# A nanobody against an EFTu-like domain from Ruania

Our target is the translation elongation factor EFTu-like domain-containing protein from Ruania: MFWRKRKAKDSATTTGPTEFTAGSLTVESVFTITGRGTVVAGTVDSGSLAEGQHVTVLRSGQVVVASRIAGVEMFQQRGTVAEAGVQAGLLLEGVHRTMVEPGDVVVG

Our starting nanobody, numbered sequentially along its chain, is: EVQLVESGGGLVQPGGSLRLSCVGSGRTDDLVLFGWYRQAPGQEPEFLARINLSGTTDYADSVKGRFTISRDLAKSTVYLQMDYLKPEDTAVYYCNAFDLKTKRFAWGQGTQVTVSS

Computed backbone of the complex, before any changes:
Amino acid sequence: MFWRKRKAKDSATTTGPTEFTAGSLTVESVFTITGRGTVVAGTVDSGSLAEGQHVTVLRSGQVVVASRIAGVEMFQQRGTVAEAGVQAGLLLEGVHRTMVEPGDVVVG
Amino acid sequence: EVQLVESGGGLVQPGGSLRLSCVGSGRTDDLVLFGWYRQAPGQEPEFLARINLSGTTDYADSVKGRFTISRDLAKSTVYLQMDYLKPEDTAVYYCNAFDLKTKRFAWGQGTQVTVSS
């Protein structure tokens, strides 16, 4: 029954965005987890976002801060990748809660 | 719609150089955060470099010092200069840009780079 892993596509797909982890998440809330740091939460708009990924936070098309995803939190699943449509929290390296706000877009 | 088209891939010997180009066409006014990625067979995709509209760049540690991203605003073109190429750099190279309007990435079709003696 374990003949297909989530990393591999079953069909002949075009090369391109469906096979890459680059994605976006629009921030709905920002909070601090004690001992972990600042988390931005929202639903992944497109693509996917993964632990270790280089990301840029945009506000109205302007760069707010560049960072790396240090962790991914998902409500019913543990893992390192949040795919489009999934609600997730992203722990951002070196980002203070005052640097980001709801409406920002995390892009990587 | 928006299209990105890569070119400049090919076969090159170890230690050689290539310059990849990524040309945008169509509705490009909302594109930001131009980047380069690669994927080798059996490997996960890898971020390489990103440049924003003000010219600020970001690089993966694996390519710092060997790869340089740049852009020509007048030509709607983003470049990746790759120097000191190694067999491990063999991959399909993709450019992308983030479309602020759709909140999706636009991707090119990819260009093959093969580093082999």
């Amino acid at each position: 029954m374990f003949w297909r892993k989530r990393k591999a596509k079953d069909s002949a797909t075009t090369t391109g965005p469906t096979e890459f982890t680059a994605g976006s998440l629009t921030v709905e809330s920002v909070f601090t987890i004690t001992g972990r740091g600042t988390v931005v939460a929202g639903t992944v708009d497109s693509g996917s976002l993964a632990e270790g990924q280089h990301v840029t936070v945009l506000r109205s098309g302007q760069v707010v801060v560049a960072s790396r995803i240090a962790g991914v939190e998902m409500f019913q699943q543990r893992g390192t990748v949040a795919e489009a449509g999934v609600q997730a929290g992203l722990l951002l390296e070196g980002v203070h809660r005052t640097m980001v706000e709801p409406g920002d877009v995390v892009v990587g | 719609e928006v299209q990105l088209v890569e070119s400049g891939g090919g076969l090159v010997q170890p230690g050689g150089s290539l310059r990849l180009s990524c040309v945008g066409s169509g509705r490009t006014d909302d594109l930001v955060l131009f980047g380069w990625y690669r994927q080798a067979p059996g490997q996960e995709p890898e971020f390489l470099a990103r440049i924003n509209l003000s010219g600020t760049t970001d690089y993966a540690d694996s390519v710092k010092g060997r790869f340089t991203i740049s852009r020509d605003l007048a030509k709607s073109t983003v470049y990746l200069q790759m120097d000191y190429l190694k067999p491990e750099d063999t991959a399909v190279y993709y450019c992308n840009a983030f479309d602020l309007k759709t909140k999706r990435f636009a991707w090119g079709q990819g260009t093959q780079v093969t580093v082999s003696s």

Every structure here, and every verdict on whether binding rises, falls or holds, is computed rather than measured.

## 1. Leu33 to Tyr

Replacing Leu33 with Tyr in CDR1 renders the binder far less potent, by prediction. The leucine rests against the target's Thr56, Leu58 and Val107, whereas the tyrosine variant finds no reliable binding arrangement. Perhaps the ring is too bulky for this patch. The starting design remains our best so far, the incumbent.

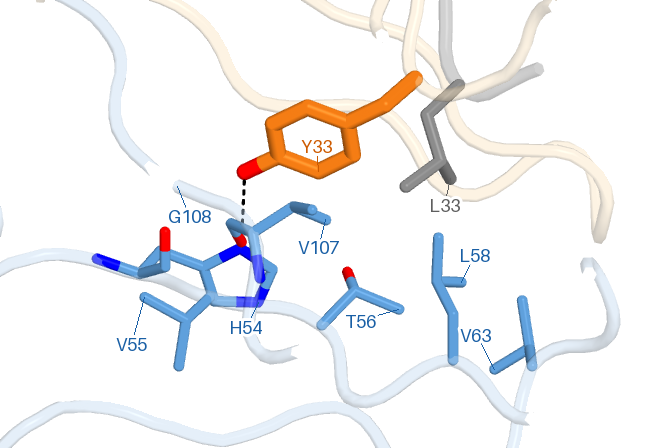
Leu33 (gray, old) to Tyr (orange, new), with target residues in blue, including Thr56, Leu58 and Val107. Each close-up shows one of several predicted models, with close polar atoms joined by dashes; the description keeps to bonds found in a majority of the models.

## 2. Arg104 to Lys

Next, Arg104 to Lys in CDR3: predicted binding is about flat against the incumbent. Both long, positive side chains lean on the target's Ser46, so they seem interchangeable. We keep arginine.

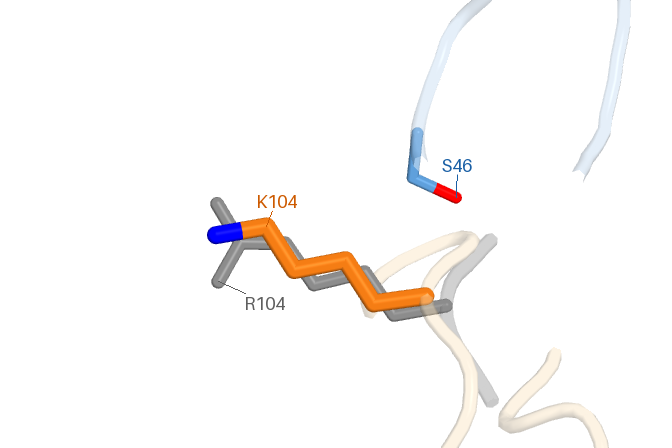
Arg104 to Lys, beside the target's Ser46.

## 3. Asp30 to Gly

We examine Asp30 to Gly in CDR1, and the result is a large predicted gain. Yet neither residue holds a steady contact with the target. Elsewhere, the binder's Arg50 and Ser54 gain hydrogen bonds to target Thr56 and Gln62, and its own Thr56 meets target Val63. Its Leu100 and Arg104 give up packing against target Gly61 and Ser46. Glycine's flexibility, or the removal of a charge, may let the binder settle differently. This becomes the incumbent.

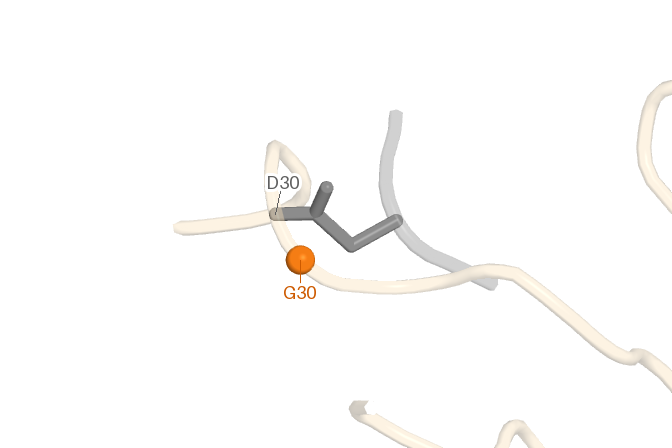
Asp30 to Gly, with no target residue near enough to show.

## 4. Asp99 to Asn

Bearing Asp99 to Asn in CDR3, the binder is expected to bind more strongly. Again, neither side chain steadily touches the target, so the contacts offer no explanation, though shedding a negative charge might help. We carry Asn99 forward alongside Gly30.

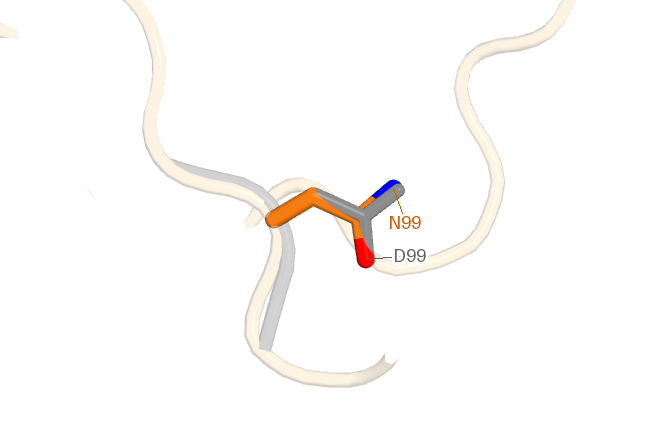
Asp99 to Asn, with no target residue in drawing range.

## 5. Ser54 to Gly

Ser54 to Gly in CDR2 leaves the binder about as potent in the model. Serine hydrogen-bonds to the target's Gln62, while glycine makes no lasting contact, so that bond appears dispensable. Serine stays.

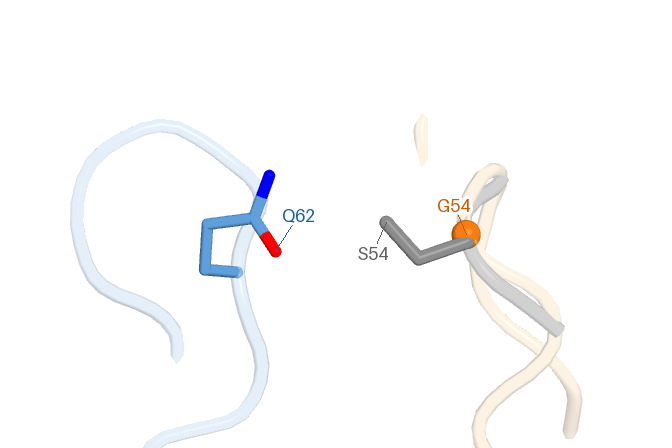
Ser54 to Gly, beside the target's Gln62.

## 6. Ser54 to Asp

Now Ser54 to Asp: predicted binding is sharply down. Aspartate loses the bond to target Gln62 and only grazes Val63. The binder's Arg50 also loses its bond to target Thr56, and Leu100 leaves target Ser60 and Val105, although Lys103 gains a bond to target Thr26. Since glycine is tolerated, the likely trouble is added charge or bulk. We discard the replacement.

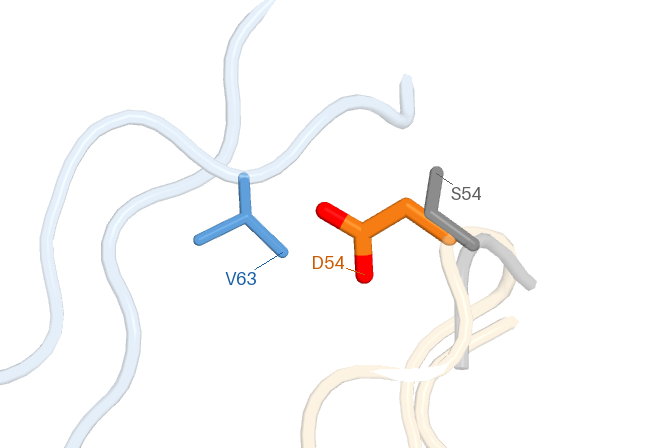
Ser54 to Asp near target Val63, with the old binder superimposed on the new pose.

## 7. Arg104 to Lys

We test Arg104 to Lys on the current incumbent, and the computed result is near parity. Arginine now merely brushes the target's Asp10, Ser11 and Ser46, and lysine only Ser46. A new backbone hydrogen bond between binder Gly108 and target Gly16 brings no evident benefit. The incumbent stands.

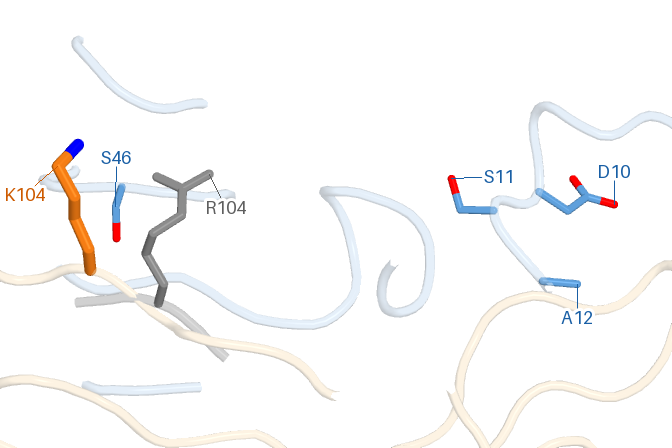
Arg104 to Lys, with the target's Asp10, Ser11, Ala12 and Ser46.

## 8. Asn52 to Lys

With Asn52 to Lys in CDR2, the binder is predicted to bind far less strongly. Asparagine hydrogen-bonds to the backbone of target Gly61 and lies against Val63. With lysine, the model cannot place the binder convincingly, which suggests that a long side chain spoils a close fit. We keep asparagine.

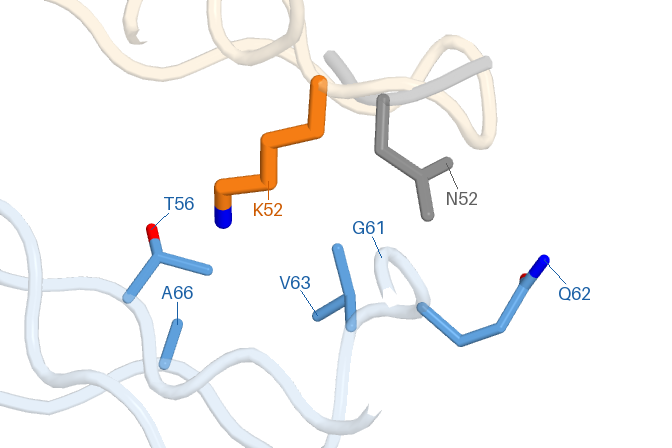
Asn52 to Lys, among the target's Thr56, Gly61, Gln62, Val63 and Ala66.

## 9. Asp58 to Glu

Asp58 to Glu in CDR2 makes the binder neither more nor less potent, as modelled. Both acids hydrogen-bond to target His54 and touch Ala66, and the longer glutamate also bonds to target Thr56. Meanwhile, binder Arg50 trades its bond to the target backbone at His54 for one at Val107, Asn52 loses its bond to target Gly61, and Leu33 leaves target Leu58. Gains and losses may cancel. Aspartate stays.

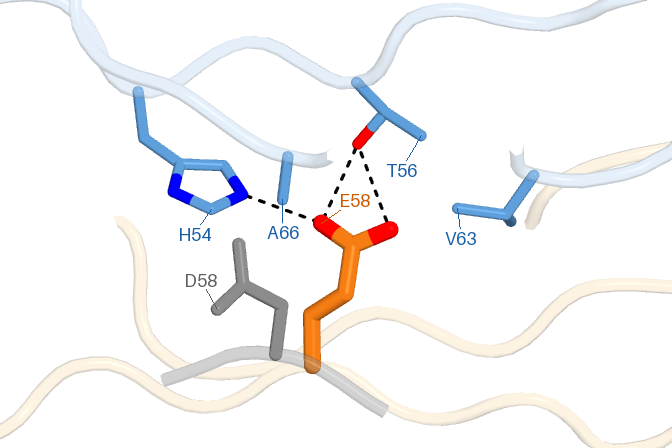
Asp58 to Glu, with the target's His54, Thr56, Val63 and Ala66.

## 10. Leu100 to Val

Leu100 to Val in CDR3: computed binding is far down. Leucine sits against the target's Ser60 and Val105, and valine, one carbon shorter, apparently cannot reach them. The binder's Leu33 and Asn52 also lose their holds on target Leu58 and Gly61. We retain leucine.

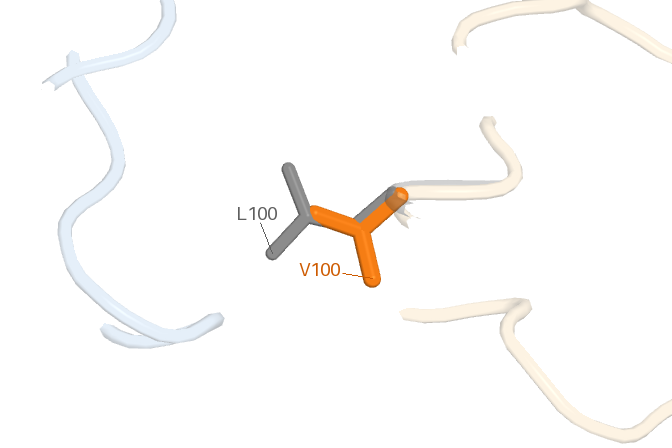
Leu100 to Val, with the old binder superimposed on the new pose and no target residue close enough to show.

## 11. Tyr59 to Ile

For Tyr59 to Ile in CDR2, the prediction is rough parity with the incumbent. Tyrosine only skims target His54 and isoleucine has no steady contact, so little seems at stake. We move on with tyrosine.

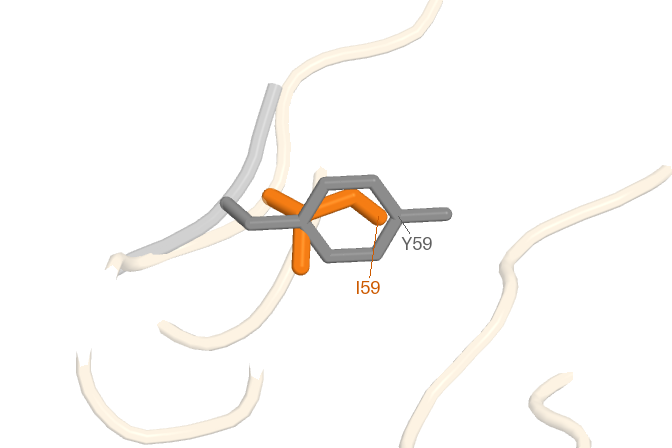
Tyr59 to Ile, with no target residue near enough to draw.

## 12. Asn52 to Leu

Carrying Asn52 to Leu, the binder is expected to bind much more weakly, and no credible complex emerges. Leucine is close to asparagine in size, but its side chain cannot hydrogen-bond to the backbone of target Gly61. Polarity may therefore matter as well as length. The incumbent holds.

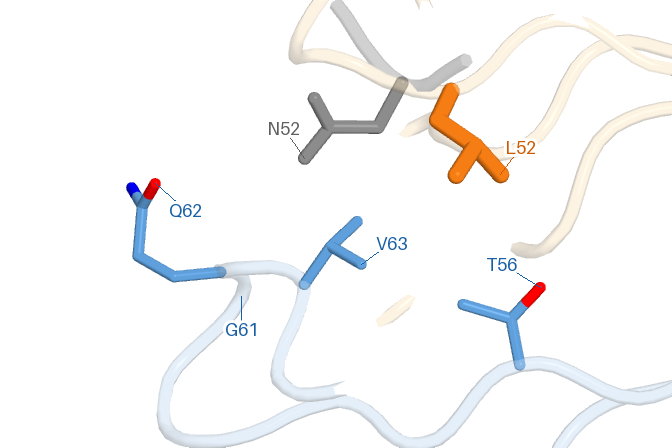
Asn52 to Leu, among the target's Thr56, Gly61, Gln62 and Val63.

## 13. Phe105 to Trp

Phe105 to Trp in CDR3 renders the binder less potent in the model. Tryptophan keeps phenylalanine's contacts with target Ala22, Gly23 and Val107, and adds Gly108 and a hydrogen bond to the Gly23 backbone. But binder Leu33 leaves target Val107, while Tyr37 and Arg50 lose bonds to the target backbone at Gly108 and His54. The larger ring may gain locally at its neighbours' expense. Phenylalanine stays.

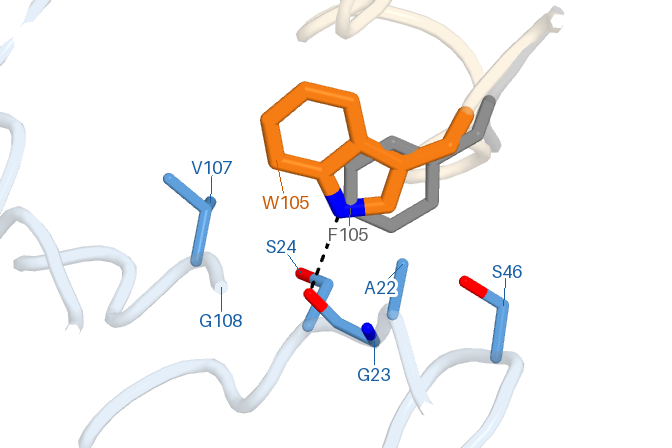
Phe105 to Trp, with target residues including Ala22, Gly23, Val107 and Gly108.

## 14. Phe98 to Val

Phe98 to Val in CDR3: predicted binding is steeply down. Phenylalanine spans the target's Ser24, Leu58, Val105 and Val107, a largely hydrophobic strand surface. Valine yields no trustworthy pose, plausibly because it leaves that surface uncovered. We keep the ring.

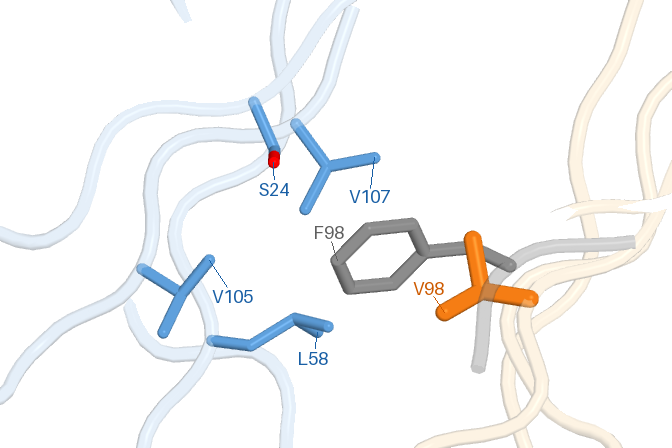
Phe98 to Val, overlaid on the earlier design's pose, with target Ser24, Leu58, Val105 and Val107.

## 15. Asn52 to Gln

We examine Asn52 to Gln, and the result is a large computed loss. Glutamine preserves the amide but adds a carbon, and the binder again finds no dependable placement. Taken with lysine and leucine, this suggests that the site by target Gly61 and Val63 needs both asparagine's polarity and its short reach. Asparagine remains.

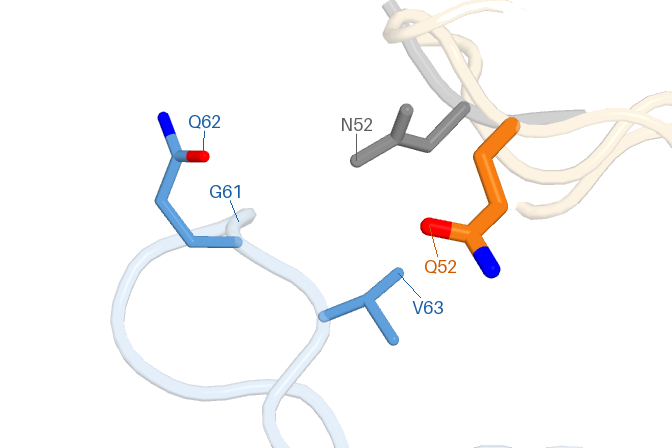
Asn52 to Gln, beside the target's Gly61, Gln62 and Val63.

## 16. Phe98 to Leu

Bearing Phe98 to Leu, the binder is predicted to bind far less strongly. Leucine still touches target Val107 but gives up Ser24, Leu58 and Val105. New hydrogen bonds from binder Asp58 and Lys103 to target Thr56 and Thr26 do not compensate. As with valine, hydrophobicity seems insufficient without the ring's breadth. The incumbent is unchanged.

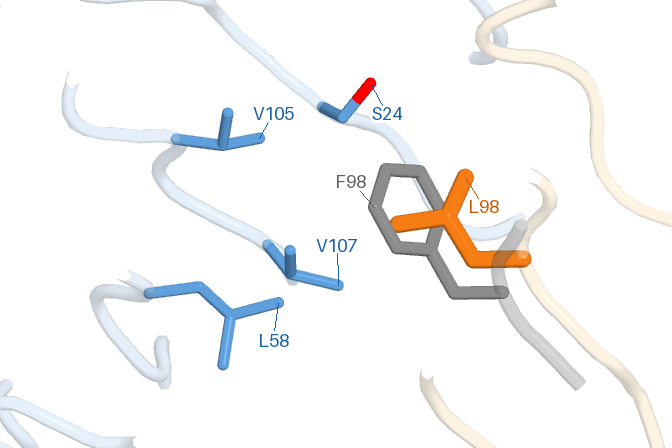
Phe98 to Leu, facing the target's Ser24, Leu58, Val105 and Val107.

## 17. Arg50 to Asn

Arg50 to Asn in CDR2 makes the binder more potent, by prediction. Asparagine keeps the hydrogen bond to target Thr56 but surrenders arginine's contacts with the His54 backbone and Gly108. Binder Phe105 now reaches target Gly108, while Leu33 leaves target Leu58 and Val107, and Tyr37 loses its bond to that same glycine. The contacts do not readily explain the gain, though a compact, neutral side chain may be easier to bury. This becomes the incumbent.

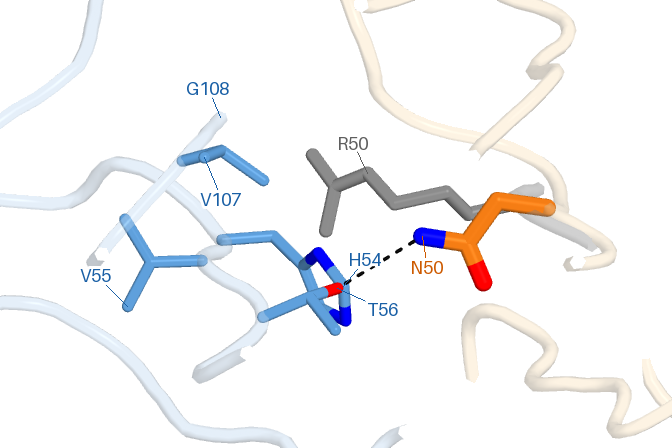
Arg50 to Asn, with target residues including His54, Thr56, Val107 and Gly108.

## 18. Phe105 to Ile

Phe105 to Ile: modelled binding is down. Isoleucine holds target Ala22 and Gly23 but misses Val107 and Gly108, even as binder Leu33 regains target Leu58 and Val107. Alongside tryptophan, this suggests that phenylalanine best matches the space. We keep it.

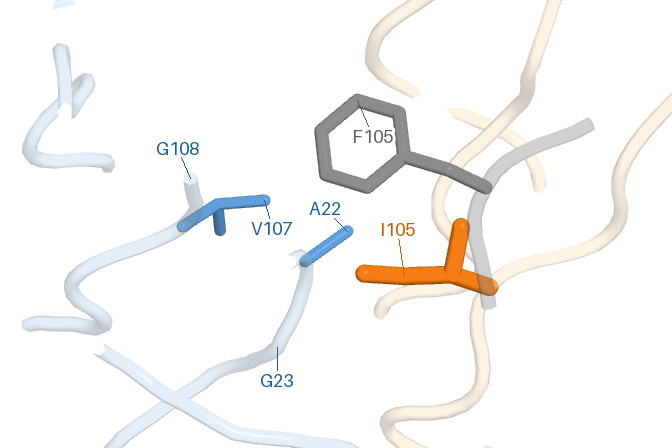
Phe105 to Ile, with the target's Ala22, Gly23, Val107 and Gly108.

## What this target wants

Our best design combines Asp30 to Gly, Asp99 to Asn and Arg50 to Asn. It has a confidently modelled interface and is predicted to bind far better than the start: EVQLVESGGGLVQPGGSLRLSCVGSGRTDGLVLFGWYRQAPGQEPEFLANINLSGTTDYADSVKGRFTISRDLAKSTVYLQMDYLKPEDTAVYYCNAFNLKTKRFAWGQGTQVTVSS

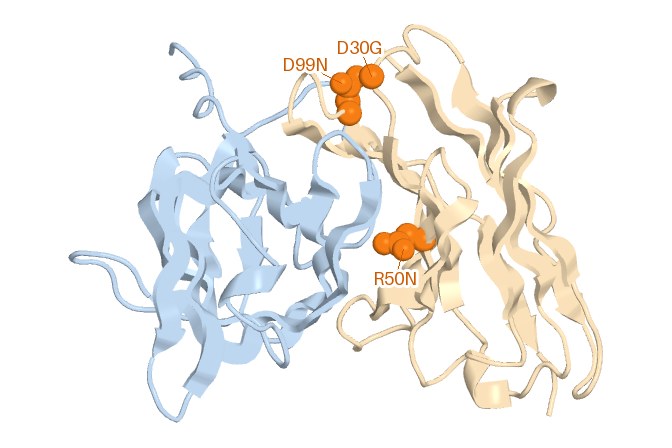
The final complex, with the target pale blue, the binder pale orange and the changed side chains as orange spheres.

The predictions favor well-sized hydrophobic side chains in CDR3. Binder Phe98 covers target Ser24, Leu58, Val105 and Val107, Leu100 reaches Ser60 and Val105, and Phe105 lies across Ala22, Gly23, Val107 and Gly108. In CDR1, leucine is preferred to tyrosine at position 33, beside target Thr56. Framework residues, untested here, extend the interface, with Tyr37, Gln39, Pro45, Tyr94 and Trp107 along the target loop from Thr15 to Ala22.

In CDR2, they favor compact polar groups: Asn50 for target Thr56, Asn52 for the Gly61 backbone, and either acid at position 58 for His54. Binder positions 59 and 104 tolerate the replacements tried. Away from direct contact, Gly30 and Asn99 are each favored over aspartate.

The predictions argue against shrinking Phe98 or Leu100, resizing Phe105, replacing Asn52, or putting aspartate at binder position 54. Extra contacts alone do not earn better predicted binding, so judge each side chain by how the whole interface settles around it.